# Fitting an antibody to a helical patch on a UPF0175 protein

The surface this antibody covers is mostly helix: leucines ringed by charged side chains, with a loop at each end and other helices alongside. It belongs to a bacterial UPF0175 family protein, and the binder is an Fv, a pair of heavy and light variable domains.

Target sequence: MSLLLDIPDTVLEAMRIPPQERAQRLKTELAVLLYAQGILPFSKACELAGMSRLEFSLLLGKRGIPRQYTEQDLQDDLNYAMRE

Starting binder: VH: QVQLQQWGAGLLKPSETLSLTCAVYGGSFKGHSLSWIRQPPGKGLEWIGEIFSFGEKNYNPSLKSRVTISVDTSKNQFSLKLSSVTAADTAVYYCARFPLDYSDVEGSNWGQGTLVTVSS VL: DVVMTQSPLSLPVTPGEPASISCRSSQSLVTFDGVNVLDWYLQKPGQSPQLLIYLGSNRASGVPDRFSGSGSGTDFTLKISRVEAEDVGVYYCMQRALLPTTFGQGTKVEIK

The predicted pose of the binder on its target:
Amino acid sequence: MSLLLDIPDTVLEAMRIPPQERAQRLKTELAVLLYAQGILPFSKACELAGMSRLEFSLLLGKRGIPRQYTEQDLQDDLNYAMRE
Amino acid sequence: QVQLQQWGAGLLKPSETLSLTCAVYGGSFKGHSLSWIRQPPGKGLEWIGEIFSFGEKNYNPSLKSRVTISVDTSKNQFSLKLSSVTAADTAVYYCARFPLDYSDVEGSNWGQGTLVTVSS
Amino acid sequence: DVVMTQSPLSLPVTPGEPASISCRSSQSLVTFDGVNVLDWYLQKPGQSPQLLIYLGSNRASGVPDRFSGSGSGTDFTLKISRVEAEDVGVYYCMQRALLPTTFGQGTKVEIK
Repeated sequence: MSLLLDIPDTVLEAMRIPPQERAQRLKTELAVLLYAQGILPFSKACELAGMSRLEFSLLLGKRGIPRQYTEQDLQDDLNYAMRE
Repeated sequence: QVQLQQWGAGLLKPSETLSLTCAVYGGSFKGHSLSWIRQPPGKGLEWIGEIFSFGEKNYNPSLKSRVTISVDTSKNQFSLKLSSVTAADTAVYYCARFPLDYSDVEGSNWGQGTLVTVSS
Repeated sequence: DVVMTQSPLSLPVTPGEPASISCRSSQSLVTFDGVNVLDWYLQKPGQSPQLLIYLGSNRASGVPDRFSGSGSGTDFTLKISRVEAEDVGVYYCMQRALLPTTFGQGTKVEIK
């Protein structure tokens, strides 16, 4: 089940984003914000943004967003270390 | 194989606006960033700016006030405008397409280059 | 800006001999996935730059296996195991991990 957000028309008309780009831009900004605040793990933020891991990584890096060390990142580090 | 072809006026007077267009053949913009890069004669490469992730535009801070990069997805083209040119803007200008996925099938692609000369 | 420093800037070589070019960045080029976003280009005289190595160590399609890239973080190396006459030109490293995208100064490789 997906979540739908109702954004008032007066807010949409004030956005300096071409109408056809608004939905994707909003999802991208939410993904960055929720990742930066530690609310979404990296893979889920990529999914929300509709981006590859490289693309989202570059977006975060170019915006100066610091890496969040999440439970998934910890698990990935543990899996790597355990194999060695 | 993806090819980039670019065109635009090659001779400008000071204060004019440089305008170049790049067309992408054999590939899409999806999963790639689109950049403009220049090279003054006999010198190294300088990045001008890009259209990145879902229309996000990034410009070299040294040029930001004068640069506009835009895209026309219906024609599979993107363009550069650089306003208020001087002799310092004389360079070969390249368009380029860079992959945004680790599983890069085609790698990066560059246009043939356009020499732009700003006369005095 | 991320400064990319290449060494040497001029590299005269004898055909059949190895060559090595260093590229050092002022900041780490590692992505959130542990991948180094550092590319190597060759610009032959009168041509556009052509990709040799992408993401630190991956050889681009059609590039001979005498070319290899290595390194991580801030230190990167391009090696040519046996230089051929067609390898002459200017080699550039490029980072696109951080804004602005920046290039090394170039290394001119030429036959002695």

The central target helix runs from Arg53 to Arg63. Binder residues carry H: or L: for heavy or light, numbered sequentially along each chain, and target residues have no prefix. Every structure, gain, loss and tie here is computed, not measured. Each variant is built on and compared with the reference, the best design so far.

## 1. H:F54I and L:G34D

The H:F54I, L:G34D variant is a keeper, predicted to bind better. In CDR-H2, H:Phe54 lies against Gln24 and Met51, whereas the smaller isoleucine rests on Thr28. In CDR-L1, H-free of any side chain, L:Gly34 makes no lasting contact, but aspartate forms a salt bridge with Arg67, despite the like charge of Asp73 nearby. Either replacement could supply the gain, and both enter the reference.

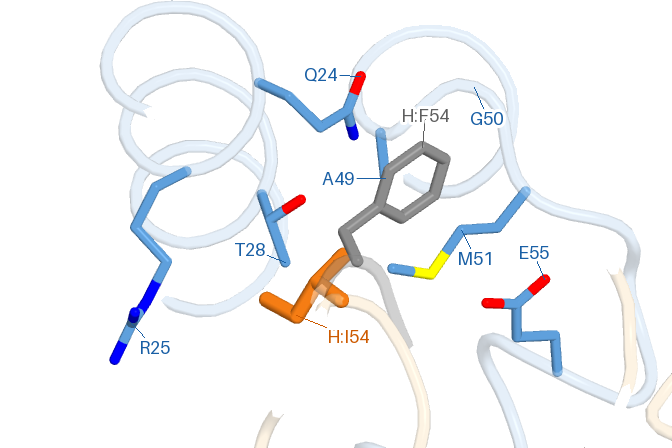
H:F54I near Gln24, Thr28 and Met51, with the old side chain gray, the new one orange and target residues blue. Only one of the repeated predictions is pictured each time, with dashes for its possible hydrogen bonds; the text follows the consensus of the predictions, so the two can differ.

## 2. H:F52L

When H:F52L is modeled, the complex is strongly destabilized. The CDR-H2 phenylalanine spans Leu58, Leu59 and Lys62, while leucine keeps only Lys62. H:Ser53 also loses Glu55, and new contacts from H:Ile54 do not compensate. This hydrophobic patch seems to need the broad ring, so H:Phe52 stays.

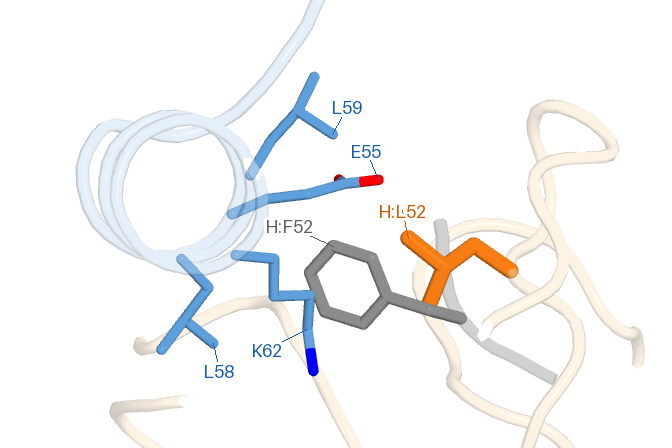
H:F52L beside Leu58, Leu59 and Lys62.

## 3. H:Y102A and L:V37H

Together, H:Y102A and L:V37H sharply decrease predicted affinity. H:Tyr102 in CDR-H3 covers Arg53 and Leu54, and alanine holds neither. L:Val37 in CDR-L1 touches Leu58, but histidine meets Leu54 instead. The binder shifts, breaking the H:Glu50 salt bridge to Lys62 and pulling H:Phe52 off both leucines. Removing a ring or crowding in a polar one could each be responsible, and neither is kept.

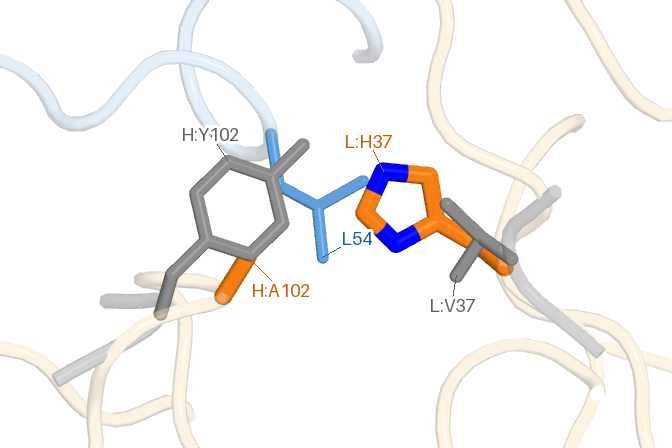
L:V37H and H:Y102A near Leu54, with the old binder laid onto the new pose.

## 4. H:L100A and L:A97Y

The variant with H:L100A and L:A97Y is predicted to be a much weaker binder than the reference. H:Leu100 in CDR-H3 packs against Glu55, and its backbone hydrogen-bonds to Ser52 and Glu55. Alanine merely grazes Leu54 as the pose moves, so the leucine may help seat that backbone. In CDR-L3, L:Ala97 brushes Leu58, Gly61 and Lys62, while tyrosine finds no stable partner here. The pair is discarded.

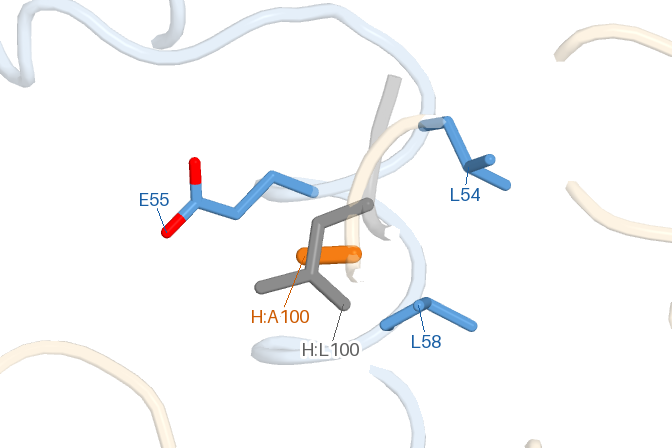
H:L100A near Leu54, Glu55 and Leu58.

## 5. H:S53A and L:T31R

The H:S53A, L:T31R variant is a drop, predicted to bind far worse. In the reference, H:Ser53 in CDR-H2 hydrogen-bonds to Glu55, and L:Thr31 in CDR-L1 sits against Ser57. Alanine lacks the hydroxyl, and arginine brings bulk and positive charge near Arg53. The variant has no reliable placement on the target, so either explanation is conjecture.

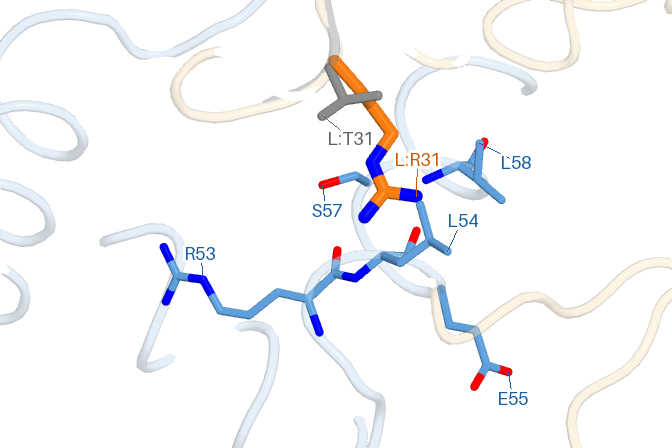
L:T31R near Arg53 and Ser57, laid onto the earlier design's pose.

## 6. H:E50N and H:F52H

Modeling H:E50N with H:F52H leaves the complex heavily destabilized. Both CDR-H2 positions normally hold Lys62, one by charge and one by packing. Asparagine cannot form the salt bridge, and histidine is a more polar cover for Leu58 and Leu59. Either could matter, but the pose is too uncertain to tell, and the reference stands.

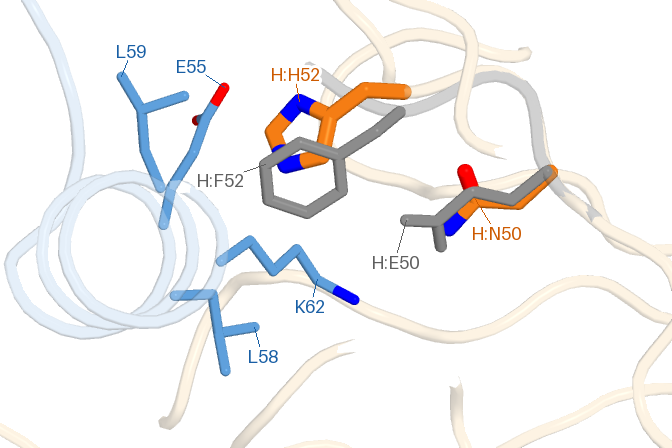
H:F52H and H:E50N near Leu58, Leu59 and Lys62, laid onto the earlier design's pose.

## 7. L:F32E and L:A97Y

Combining L:F32E with L:A97Y increases predicted affinity. L:Phe32 in CDR-L1 spreads over Tyr35, Phe42, Ser57, Leu60 and the stretch from Ile65 to Arg67. Glutamate retains only Tyr35, Phe42 and Arg67, though its charge may suit the arginine.

Where L:Ala97 makes only glancing contact, tyrosine now packs on Leu58 and Gly61 and forms a backbone-to-backbone hydrogen bond with Lys62. The same tyrosine finds no footing in variant 4, so its fit apparently depends on the other residues. Both replacements carry forward and share the credit.

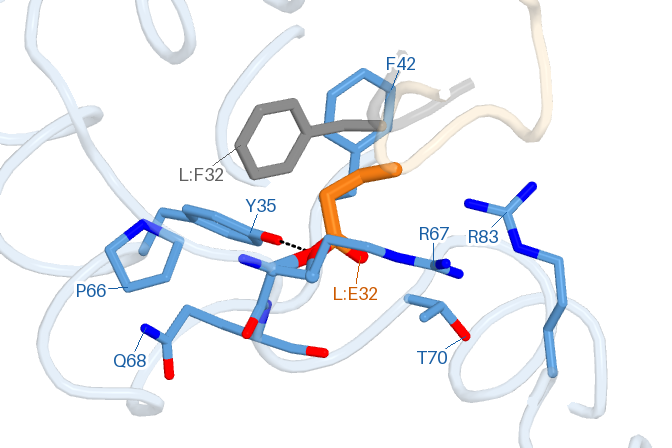
L:F32E among Tyr35, Phe42 and Arg67.

## 8. H:E50Y and L:D33Y

With H:E50Y and L:D33Y, the binder is expected to be far weaker than the reference. H:Glu50 pairs with Lys62, and L:Asp33 in CDR-L1 pairs with Arg53 while touching Phe42. The tyrosines remove both charges and add bulk, a plausible cause, although no dependable pose emerges to show it. Both acids stay.

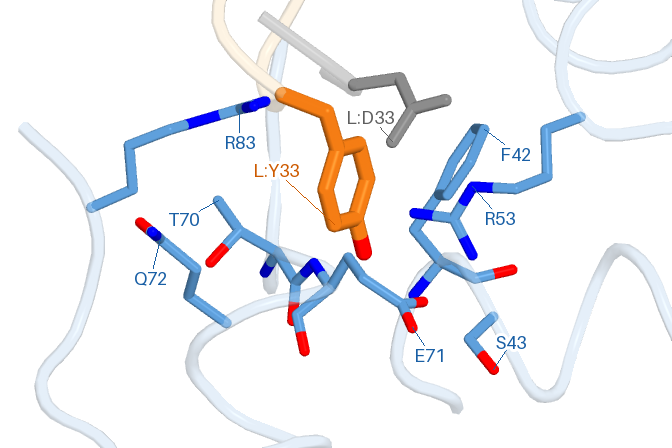
L:D33Y near Phe42 and Arg53, laid onto the earlier design's pose.

## 9. L:T31N

The L:T31N variant is a keeper, with better predicted binding. Threonine simply packs against Ser57, while asparagine both packs and hydrogen-bonds, its amide apparently better placed for the serine. L:Tyr97 also gains Ser57, though L:Glu32 loses Tyr35 and L:Val37 loses Leu58. As the only replacement, it owns the gain and joins the reference.

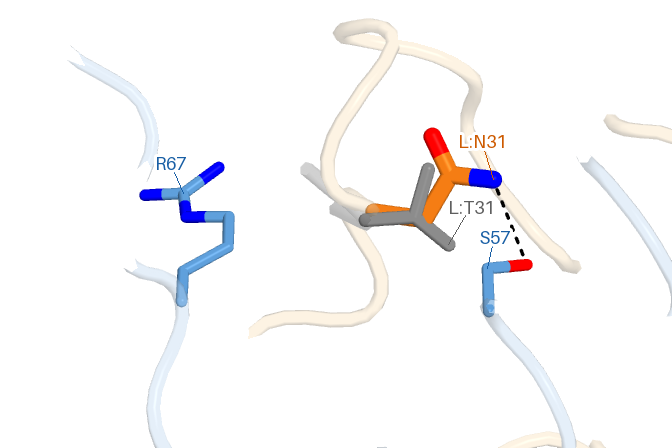
L:T31N with Ser57 and Arg67.

## 10. H:S53G and L:L98S

When H:S53G and L:L98S are modeled, the complex is greatly destabilized, with no trustworthy pose. Glycine removes the side chain that meets Glu55 and may loosen CDR-H2. In CDR-L3, serine replaces a leucine lying over Gly61, where the lack of a target side chain leaves a flat spot for nonpolar packing. Their effects cannot be separated, and both are dropped.

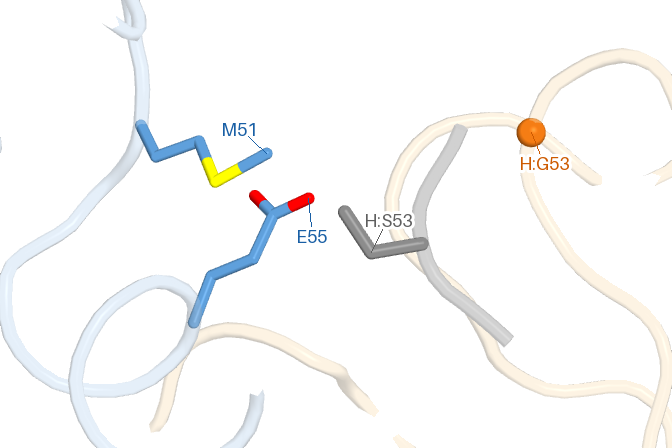
H:S53G near Met51 and Glu55, laid onto the earlier design's pose.

## 11. H:I54P and L:Y97H

The H:I54P and L:Y97H changes steeply lower predicted affinity. Proline replaces the isoleucine on Thr28 and restricts the loop backbone. Histidine offers a smaller ring where L:Tyr97 covers Ser57, Leu58 and Gly61. The model cannot place this variant with confidence, so its contacts are unknown and the reference is unchanged.

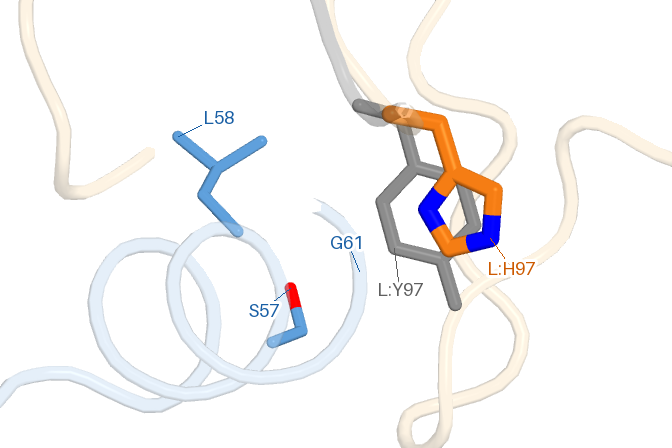
L:Y97H near Ser57, Leu58 and Gly61, laid onto the earlier design's pose.

## 12. H:S53A

On its own, H:S53A is predicted to bind about as well as the reference. Alanine gives up the hydrogen bond to Glu55 but still packs there, and H:Glu50 and H:Ile54 add packing on Lys62 and Arg25. The hydroxyl thus looks dispensable. That casts suspicion on L:T31R in variant 5, although the reference has changed since. Without a gain, serine stays.

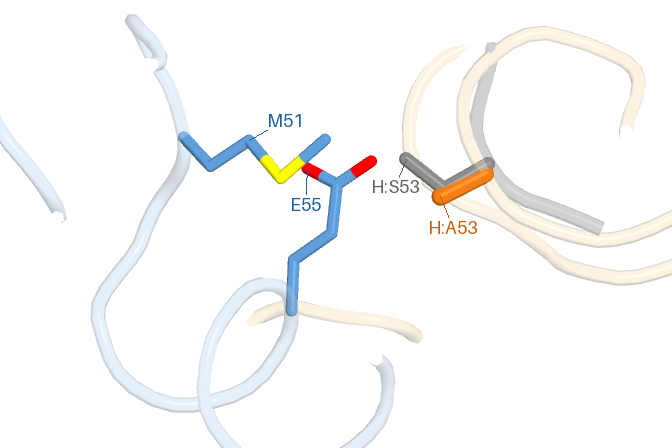
H:S53A beside Met51 and Glu55.

## 13. H:S53V and L:D33S

The H:S53V, L:D33S variant is a drop, expected to bind much worse. Valine puts a branched nonpolar group against Glu55, and serine removes the charge that pairs with Arg53. Since H:53 can spare its hydroxyl, valine's bulk or the missing salt bridge is the likelier cause, but the unresolved pose settles nothing.

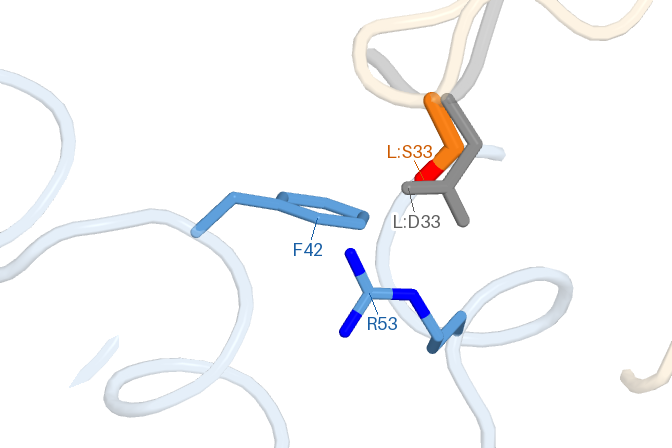
L:D33S near Phe42 and Arg53, laid onto the earlier design's pose.

## 14. H:P99G

With H:P99G modeled, the complex is essentially unaffected. Proline and glycine alike only skim Leu54, which suggests this CDR-H3 side chain adds little to the interface. The reference keeps proline.

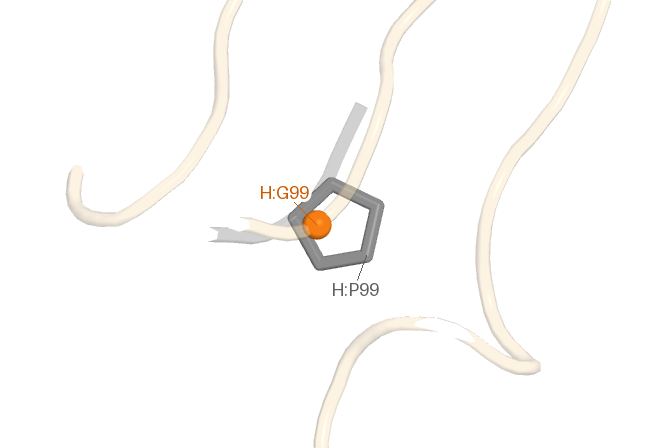
H:P99G, with no target residue close enough to draw.

## 15. L:Y97H

Alone, L:Y97H drastically decreases predicted affinity, enough to account for variant 11 without blaming its proline. Tyrosine packs along Ser57, Leu58 and Gly61, while the histidine variant has no credible pose. Earlier references manage with alanine here, so lost packing is probably not the whole story. A polar imidazole may be unwelcome beside Leu58. Tyrosine stays.

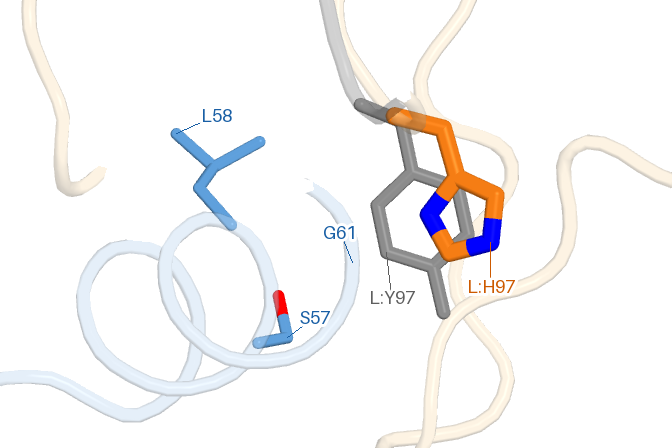
L:Y97H by Ser57, Leu58 and Gly61, laid onto the earlier design's pose.

## 16. H:L100H and L:D33Y

The H:L100H, L:D33Y variant is computed to be a far weaker binder than the reference. Histidine may disturb the backbone bonds that H:Leu100 makes with Ser52 and Glu55, and tyrosine again forfeits the Arg53 salt bridge. With the binding position uncertain, neither can be singled out, and neither is kept.

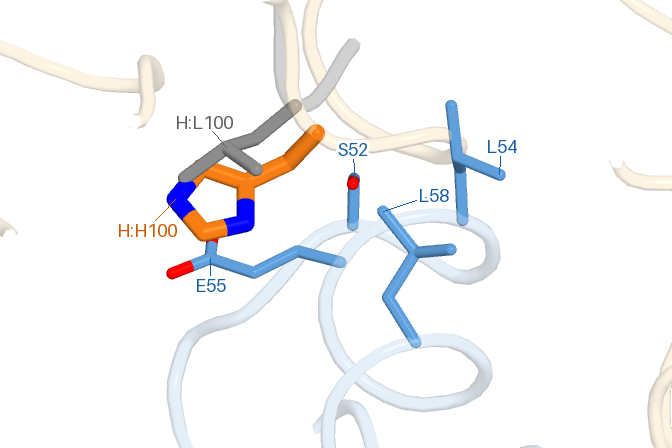
H:L100H near Ser52, Leu54 and Glu55, laid onto the earlier design's pose.

## What this target asks of a binder

The best design is variant 9, carrying H:F54I, L:T31N, L:F32E, L:G34D and L:A97Y. It is predicted to bind far better than the start, with a confidently modeled interface, though the Arg67 salt bridge of L:Asp34 is no longer among its contacts.

Final binder: VH: QVQLQQWGAGLLKPSETLSLTCAVYGGSFKGHSLSWIRQPPGKGLEWIGEIFSIGEKNYNPSLKSRVTISVDTSKNQFSLKLSSVTAADTAVYYCARFPLDYSDVEGSNWGQGTLVTVSS VL: DVVMTQSPLSLPVTPGEPASISCRSSQSLVNEDDVNVLDWYLQKPGQSPQLLIYLGSNRASGVPDRFSGSGSGTDFTLKISRVEAEDVGVYYCMQRYLLPTTFGQGTKVEIK

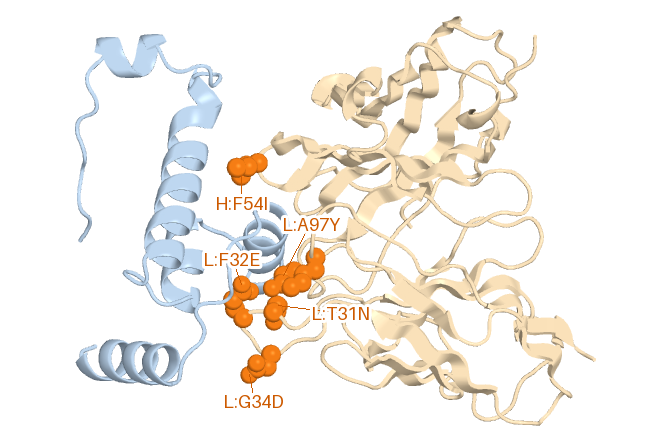
The final complex, with the target pale blue, the binder pale orange and side chains that differ from the start as orange spheres.

The predictions favor broad aromatic rings over the central helix: H:Phe52 on Leu58 and Leu59, and L:Tyr97 on Ser57, Leu58 and Gly61. Asparagine at L:31 adds a hydrogen bond to Ser57. Evidence from paired replacements, which is less direct, supports H:Leu100 against Glu55, H:Tyr102 on Leu54, L:Leu98 on Gly61 and H:Ile54 on Thr28.

Around that core, the models favor acids facing the target's basic residues: H:Glu50 at Lys62 and L:Asp33 at Arg53, with the untested H:Glu56 at Arg63 and L:Glu32 beside Arg67. Every variant that removes either of the first two fares much worse, always alongside another replacement.

There is some freedom at H:53, which accepts serine or alanine, and H:99, which accepts proline or glycine. The clearest things to avoid are leucine at H:52 and histidine at L:97. The predictions also argue, less firmly, against arginine at L:31 and against neutralizing the acids that face Lys62 and Arg53.